Interviewer: What surface of the target does this binder cover?

Designer: A mostly helical face of a lysozyme inhibitor LprI-like N-terminal domain-containing protein from Enterobacterales, where hydrophobic side chains lie among polar and charged ones. The binder, an 85-residue minibinder, meets it with a helix and a region of strands and loop. All structures and outcomes here are computed, not measured in a laboratory.

Interviewer: The target sequence is: MKRFLLLSLISFSTFAYENCTSENTAALEQCSYNNYKLEDGTLNYLYQSIIKSFPAIKNEVMHSQRLWLKARDEICAYTPDDGAEYKINQNACLYQQTYERNRELSAIITKEVNRGVKQPMTQPKWDDYIKYHCEFMGKRFSDIECKDRNQFLHSVQ

The starting binder, our first reference, is: DEEVVVDAIFLAKRQKRRGGRVKLTLVLPLSDEAEDPLAEVDPDDVPDDYFALTREVDDDYDDDEFADFFQEAFRQHTRALAARQ

Here is the predicted structure of the unmutated complex.
Amino acid sequence: MKRFLLLSLISFSTFAYENCTSENTAALEQCSYNNYKLEDGTLNYLYQSIIKSFPAIKNEVMHSQRLWLKARDEICAYTPDDGAEYKINQNACLYQQTYERNRELSAIITKEVNRGVKQPMTQPKWDDYIKYHCEFMGKRFSDIECKDRNQFLHSVQ
Amino acid sequence: DEEVVVDAIFLAKRQKRRGGRVKLTLVLPLSDEAEDPLAEVDPDDVPDDYFALTREVDDDYDDDEFADFFQEAFRQHTRALAARQ
């Protein structure tokens, strides 16, 4: 009955991220993978919440999400040539990229929930992510609309 | 009392409290077979098939504070879903 609330409290105690502190490489790979999978689960739920709840921005979010997923996987495409611990680094990369996208999607939901309220400046880390991401998208995919698309999603109404 | 209800996915609720405080609540289903409509869920008595997170803030909270609360609630909800497997 209250198991899920207790697990939520446990999650709140570990608050955001599991510390991966083992000296065993296989344990570090599993810990980093688990952190990424939890963040990926959050991504999917945030994305579904937006496209089901806010039809006016659905097409823009679907488009940006599809491109972002490709970019994440390419940015984080580590191989054995990158070193013996490449899977740990890949999982950490996937986690970080996905966490920053979740911050962006959460800001989008906030704007839609509070529509008509003048938005304050966004968080600096999120703005830096979009700048870095859109430079990558421009260079790798010739996506010259990346900044305008993301500004549309985050513009003050 | 101000509410924002989103069908099938989440309920975000704002309740005035004493002393210029506001209680923010986000409710998310833990299964697609949840019995009650989200709009009818009481944030003070949340059914077992729902996850809820609450936070009290000053009534002058800004959008950054709300977005941080929203993201944290979704992250905790993900862990709760994983624990049901």
């Amino acid at each position: 009955m209250k198991r899920f609330l207790l697990l939520s409290l446990i999650s709140f105690s570990t608050f955001a991220y599991e510390n991966c502190t083992s000296e065993n490489t296989a344990a570090l790979e599993q810990c980093s993978y688990n952190n990424y999978k939890l963040e990926d689960g959050t991504l999917n739920y945030l994305y579904q919440s937006i496209i089901k709840s806010f039809p006016a921005i659905k097409n823009e979010v679907m488009h940006s999400q599809r491109l972002w997923l490709k970019a994440r996987d390419e940015i984080c495409a580590y191989t054995p040539d990158d070193g013996a611990e490449y899977k740990i680094n890949q999982n950490a990369c996937l986690y970080q990229q996905t966490y920053e996208r979740n911050r962006e999607l959460s800001a989008i939901i906030t704007k839609e929930v509070n529509r008509g309220v003048k938005q304050p400046m966004t968080q600096p880390k999120w703005d830096d992510y979009i700048k870095y991401h859109c430079e990558f998208m421009g260079k790798r995919f010739s996506d010259i609309e990346c900044k305008d698309r993301n500004q549309f999603l985050h513009s003050v109404q | 009392d101000e509410e924002v209800v989103v069908d099938a996915i989440f309920l975000a609720k704002r309740q005035k409290r004493r002393g210029g405080r506001v209680k923010l609540t986000l409710v998310l289903p833990l299964s697609d077979e949840a019995e009650d409509p989200l709009a009818e869920v009481d944030p003070d008595d949340v059914p077992d098939d729902y996850f809820a997170l609450t936070r009290e803030v000053d009534d002058d909270y800004d959008d950054d504070e709300f977005a941080d609360f929203f993201q944290e609630a979704f992250r905790q909800h993900t862990r709760a879903l994983a624990a049901r497997q």

Each mutant is made from the reference, the best design so far, and compared with it. What do F74P and H77N do in the binder's helix?

Designer: The calculation strongly disfavors them. In the reference, F74 rests against the target's Y45, L46 and S49, and H77 also meets Y45. The mutant has no reliable predicted placement. Proline probably disrupts the helix while removing an aromatic contact, though the two substitutions aren't separated.

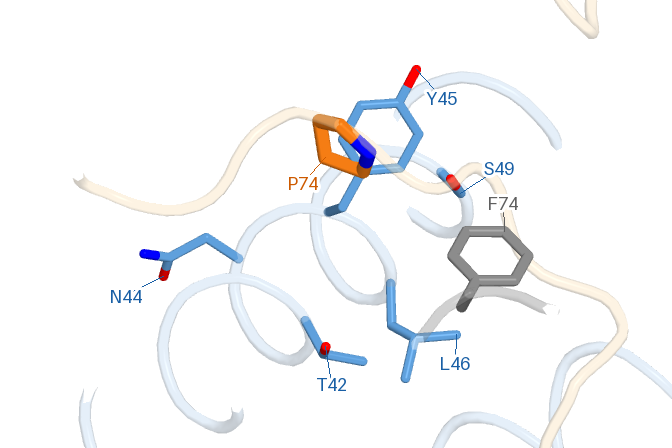
F74P near target Y45, L46 and S49, with the old side chain gray, the new one orange and target residues blue. These views use one predicted model apiece and draw its polar contacts as dashes; a bond that most other predictions lack is treated as absent in the text.

Interviewer: What about D7K in the first strand, with F66Y in the helix?

Designer: This pair is favored and becomes the reference. D7 had no steady contact, whereas K7 reaches the target's S53 and F54, perhaps thanks to its longer side chain. Y66 keeps target T110 but loses V113. The binder shifts, bringing its F10 against target F54, and its R14 replaces D63 in hydrogen bonding to target N114.

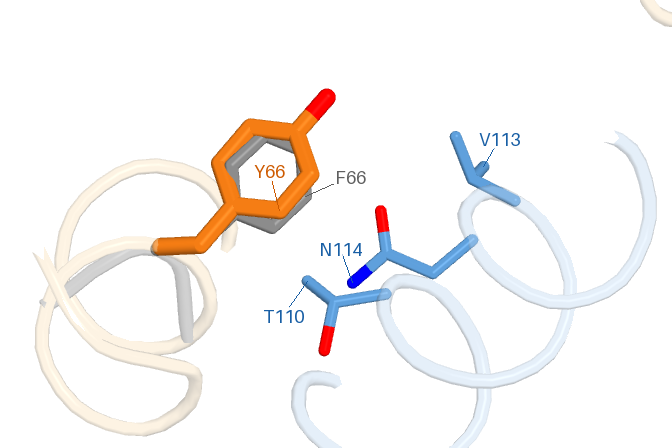
F66Y beside target T110, V113 and N114.

Interviewer: And R14F in the second strand, with Q71M in the helix?

Designer: They are heavily disfavored. Phenylalanine cannot make R14's hydrogen bond to target N114, and methionine removes a polar amide beside the target's N102 and R103. Either loss could matter, but the mutant's position is too uncertain to tell.

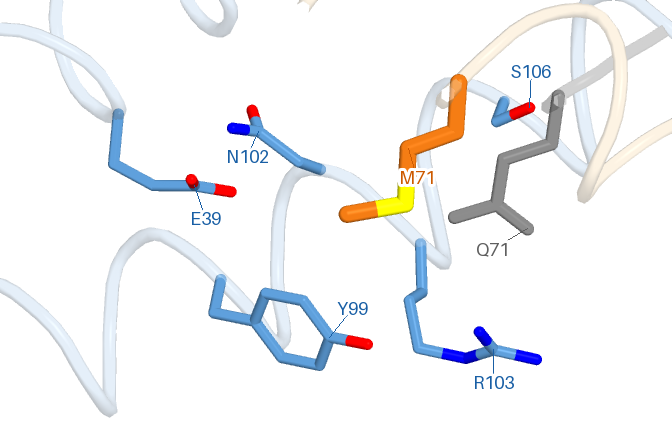
Q71M near target Y99, N102 and R103.

Interviewer: How does E3D in the first strand fare, with Q71G and R75P in the helix?

Designer: It is disfavored by a wide margin, with no dependable pose. R75 made a salt bridge to target E39 and a hydrogen bond to target Y95, while E3 only grazed target V117. Besides removing the arginine, this mutant puts glycine and proline a turn apart, which probably destabilizes the helix.

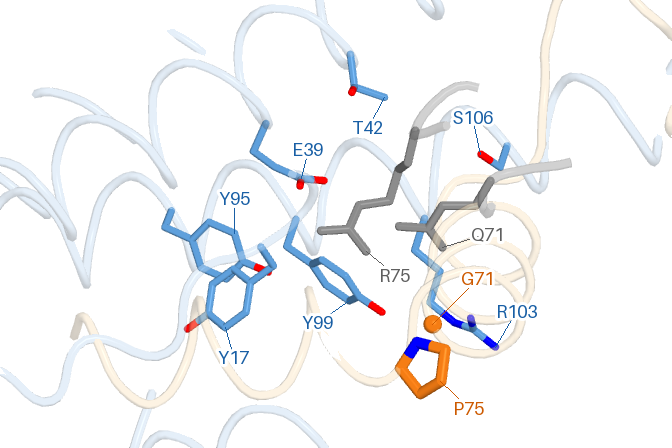
R75P and Q71G with target E39, Y95, Y99 and R103.

Interviewer: What happens with I9T in the loop and A67Y in the helix?

Designer: The calculation sharply disfavors them and cannot place the binder confidently. I9 lay against the target's Y45 and S49, and A67 against its A107. A tyrosine may be too bulky where alanine sat, although threonine could contribute too.

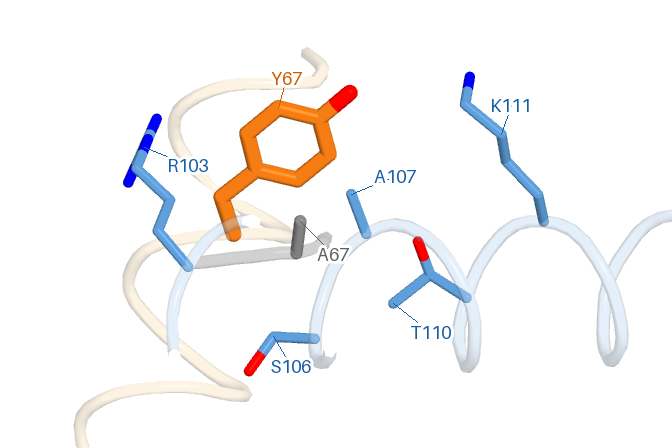
A67Y among target S106, A107 and T110.

Interviewer: And E3W by itself?

Designer: Strongly disfavored, with no trustworthy pose. A large aromatic ring replaces an acid in the first strand, but E3's faint contact with target V117 doesn't explain so large an effect.

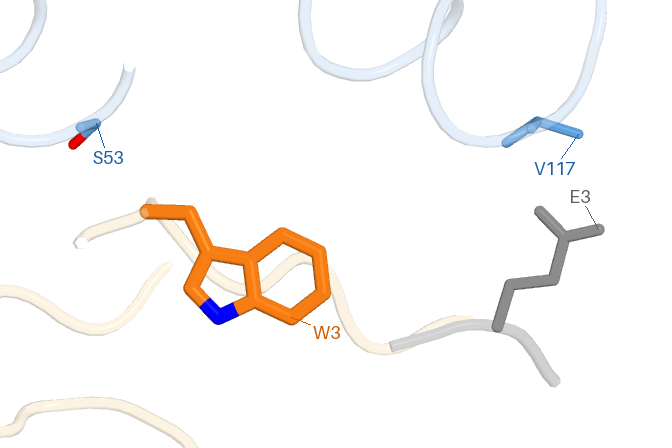
E3W with target S53 and V117.

Interviewer: What about V5R in the first strand and A82G in the helix?

Designer: That mutant is heavily disfavored, and its placement is unresolved. V5 sat against target V113, a nonpolar pairing that a charged arginine would plausibly spoil. A82 only brushed target L38, but glycine might loosen the helix.

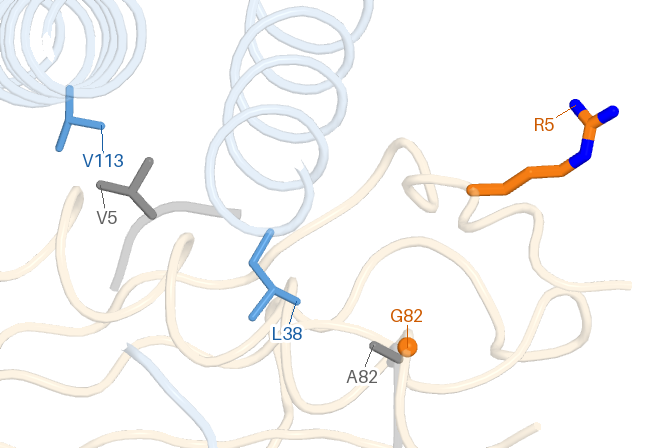
V5R and A82G with target V113 and L38.

Interviewer: Suppose F10L in the second strand comes with Y66L and F70I in the helix.

Designer: The calculation is about neutral, so the reference stays. L10 gives up the phenylalanine's contacts with the target's F54, I109 and V113. L66 keeps target T110, while I70 adds target S106 to I109 and T110. The binder shifts, and gains and losses may cancel.

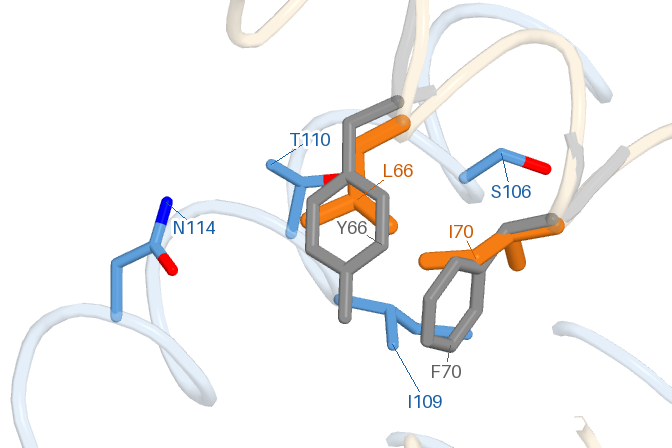
F70I and Y66L against target S106, I109 and T110.

Interviewer: What does A82R do alone?

Designer: It is disfavored by a large margin, leaving no reliable pose. It puts a long, charged side chain near the binder's end, where alanine scarcely reached target L38. That contact doesn't account for the result.

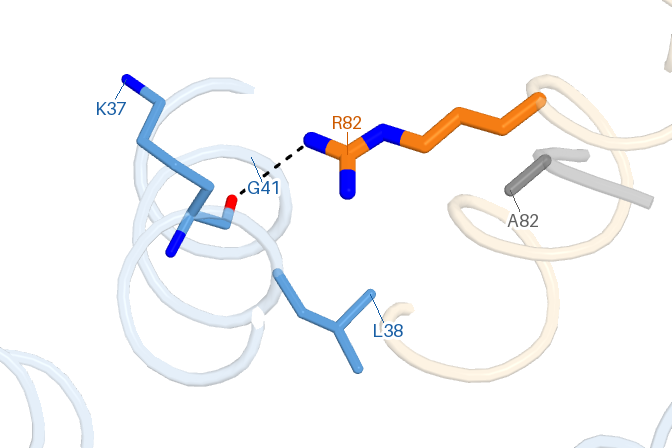
A82R near target K37, L38 and G41.

Interviewer: And A8T in the loop, with F74L and R75Y in the helix?

Designer: The calculation strongly disfavors the combination. A8 touched target K52, F74 nestled among the target's Y45, L46, S49 and I109, and R75 paired with target E39. The new contacts are uncertain, but leucine offers less surface than phenylalanine, and tyrosine cannot supply the salt bridge.

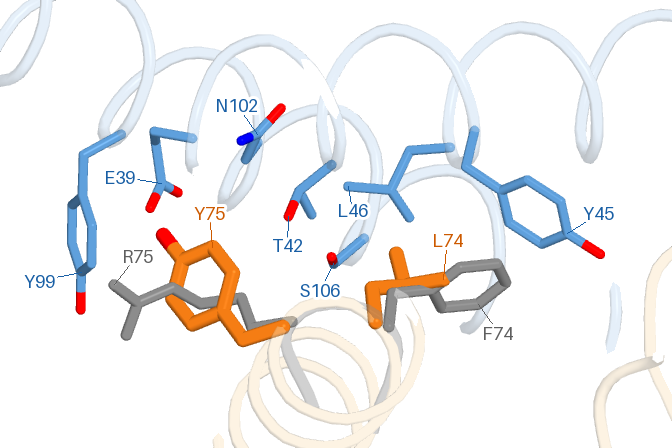
R75Y and F74L with target E39, Y45, L46 and Y99.

Interviewer: How about Y66F, F70I and L81V, all in the helix?

Designer: They are strongly favored, and all three enter the reference. The restored F66 regains target V113. I70 keeps target I109 and trades T110 for S106, and V81 meets target Y45, where leucine had no steady contact. The binder's D63 also recovers its hydrogen bond to target N114. Smaller branched side chains may let the helix seat better, though this mutant alone can't assign the credit.

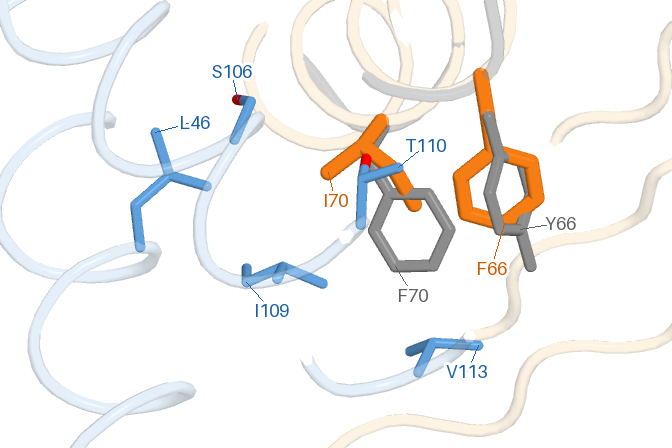
F70I and Y66F against target S106, I109, T110 and V113.

Interviewer: What comes of R14A in the second strand, with F66H and R75G in the helix?

Designer: A heavily disfavored mutant. A14 loses the hydrogen bond to target N114, H66 keeps target T110 but not V113, and G75 merely skims target T42, with the salt bridge to E39 gone. The binder shifts, and any of these losses could contribute.

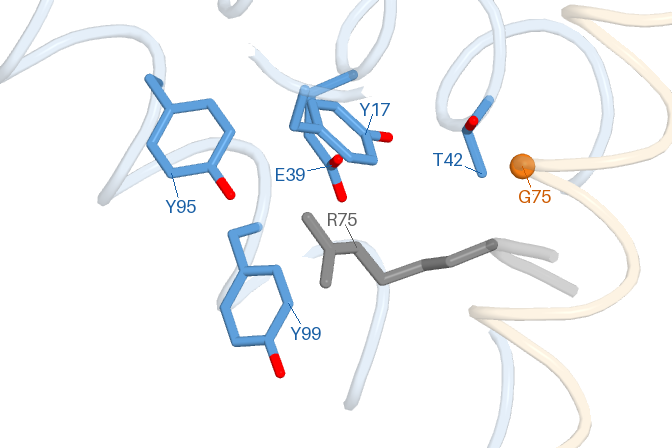
R75G near target E39, T42 and Y99.

Interviewer: And E3V in the first strand, with A67K in the helix?

Designer: The calculation sharply disfavors them, and no pose is convincing. E3 rested on target V117, and A67 was close enough to target T110 for a backbone hydrogen bond. Lysine may crowd that spot, as tyrosine might, but position 3 has already proved sensitive by itself.

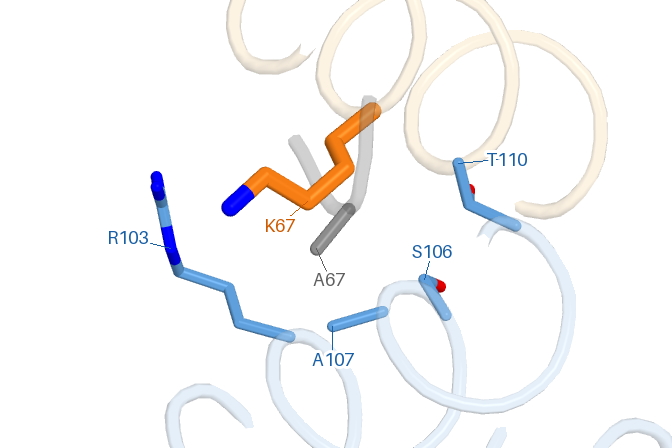
A67K among target R103, S106, A107 and T110.

Interviewer: What does I9A do in the loop?

Designer: It is favored and carried forward. Isoleucine touched the target's Q48 and S49. Alanine keeps S49 and gains a backbone hydrogen bond to target S53, while the binder's A67 picks up target S106. A small, unbranched side chain may let the loop approach more closely than isoleucine or threonine would.

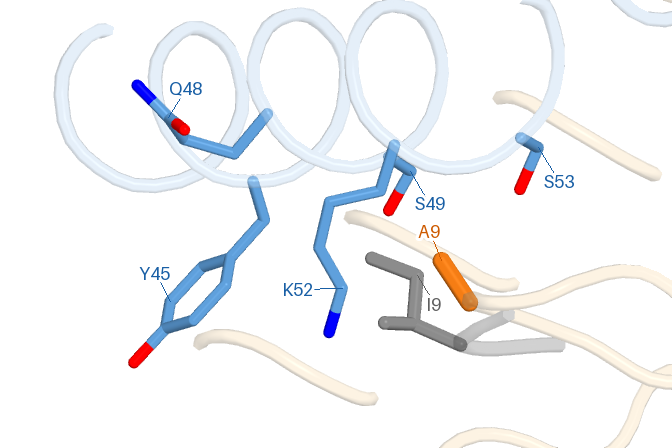
I9A beside target Q48, S49 and S53.

Interviewer: And F66A in the helix?

Designer: It is disfavored by a wide margin. Alanine still touches target T110, but the binder shifts. Its K7 and A8 lose the target's K52, S53 and F54, and new contacts with target A107 and F152 apparently don't compensate. Bulk at position 66 may help set the whole binder's orientation.

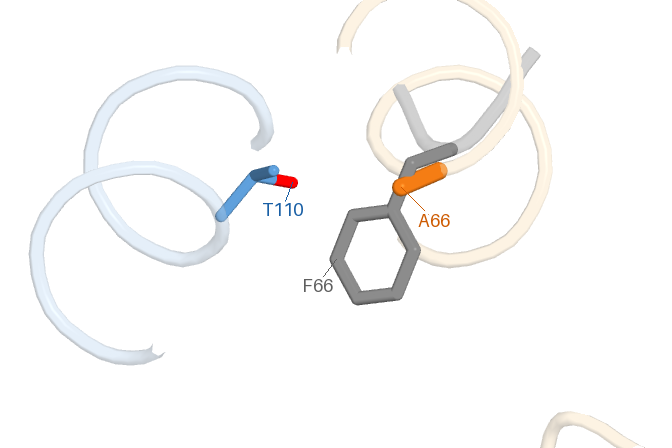
F66A beside target T110.

Interviewer: What about I70F, returning that helix position to phenylalanine?

Designer: The calculation strongly disfavors it. The ring keeps target I109 but exchanges S106 for V113. Farther along the helix, T78 loses target Y45 and R79 loses target L38. This isolates position 70: in this background isoleucine is preferred, probably because its compact shape lets the helix lie better.

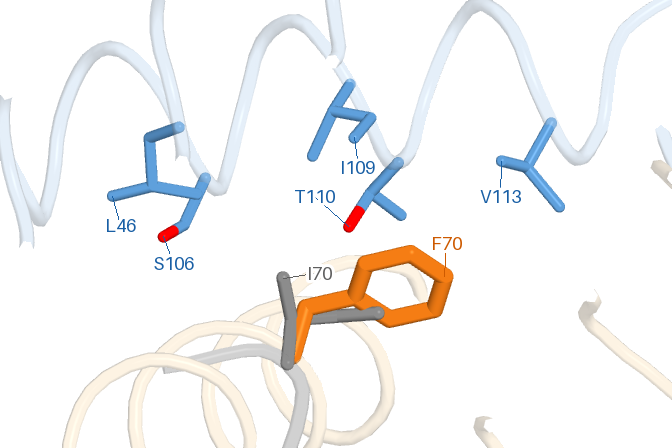
I70F among target S106, I109 and V113.

Interviewer: How do F10G in the second strand and V81L in the helix fare?

Designer: They are disfavored. L81 still meets target Y45, but G10 loses the target's F54, I109 and V113. The binder shifts, its K7 and A8 disengage, and its D36 and P37 reach target S53 and S49. The missing ring seems the likelier cause, though it isn't tested alone.

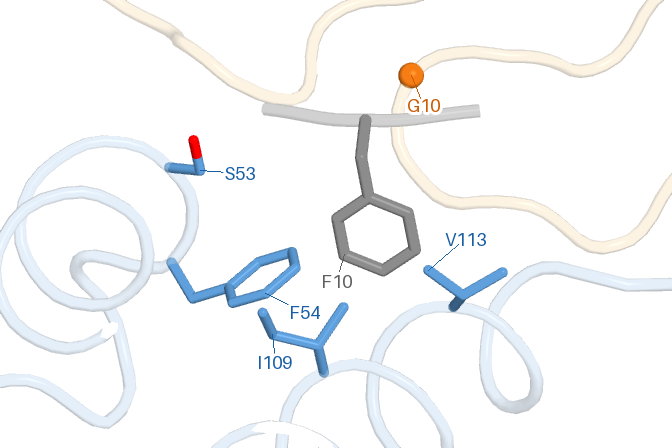
F10G with target F54, I109 and V113.

Interviewer: And F74L alone, in the helix?

Designer: Heavily disfavored, with no dependable placement. F74 spans the target's Y45, L46, S49 and I109. Leucine is hydrophobic and suits helices, so the ring's size and shape are probably what this site needs.

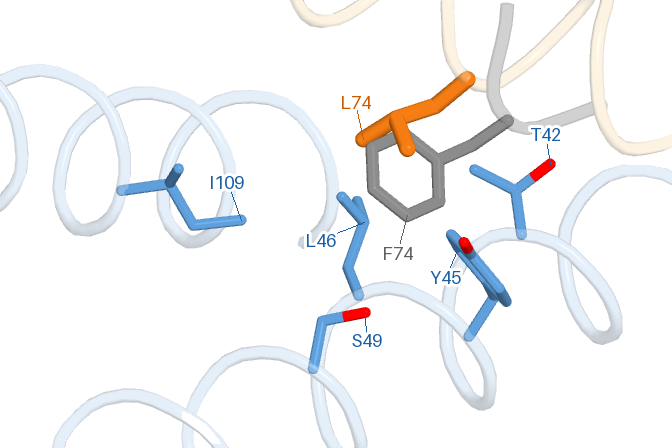
F74L among target Y45, L46, S49 and I109.

Interviewer: Which design stands best overall?

Designer: The one carrying D7K, I9A, F70I and L81V. The calculation strongly favors it over the start, and its predicted interface is confident.

Its sequence is: DEEVVVKAAFLAKRQKRRGGRVKLTLVLPLSDEAEDPLAEVDPDDVPDDYFALTREVDDDYDDDEFADFIQEAFRQHTRAVAARQ

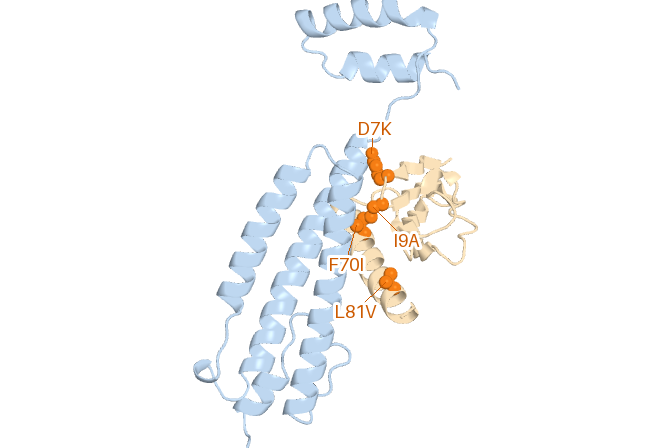
The whole final complex, with the target pale blue, the binder pale orange and side chains that differ from the start as orange spheres.

Interviewer: So what does this target want from a binder?

Designer: The predictions favor an intact helix with closely fitted hydrophobic side chains: aromatic F74 against the target's Y45, L46 and I109, compact I70 against its S106 and I109, and a bulky residue at 66 beside its T110. In the binder's loop, they favor a small alanine at 9.

The best design also pairs R75 with target E39, R14 with target N114, K7 and F10 with target F54, and V81 with target Y45, though the evidence for these comes from combined substitutions.

The predictions argue against tryptophan at binder position 3, alanine at 66, phenylalanine at 70, leucine at 74 and arginine at 82. Less directly, they discourage large side chains at 67 and proline or glycine in the helix.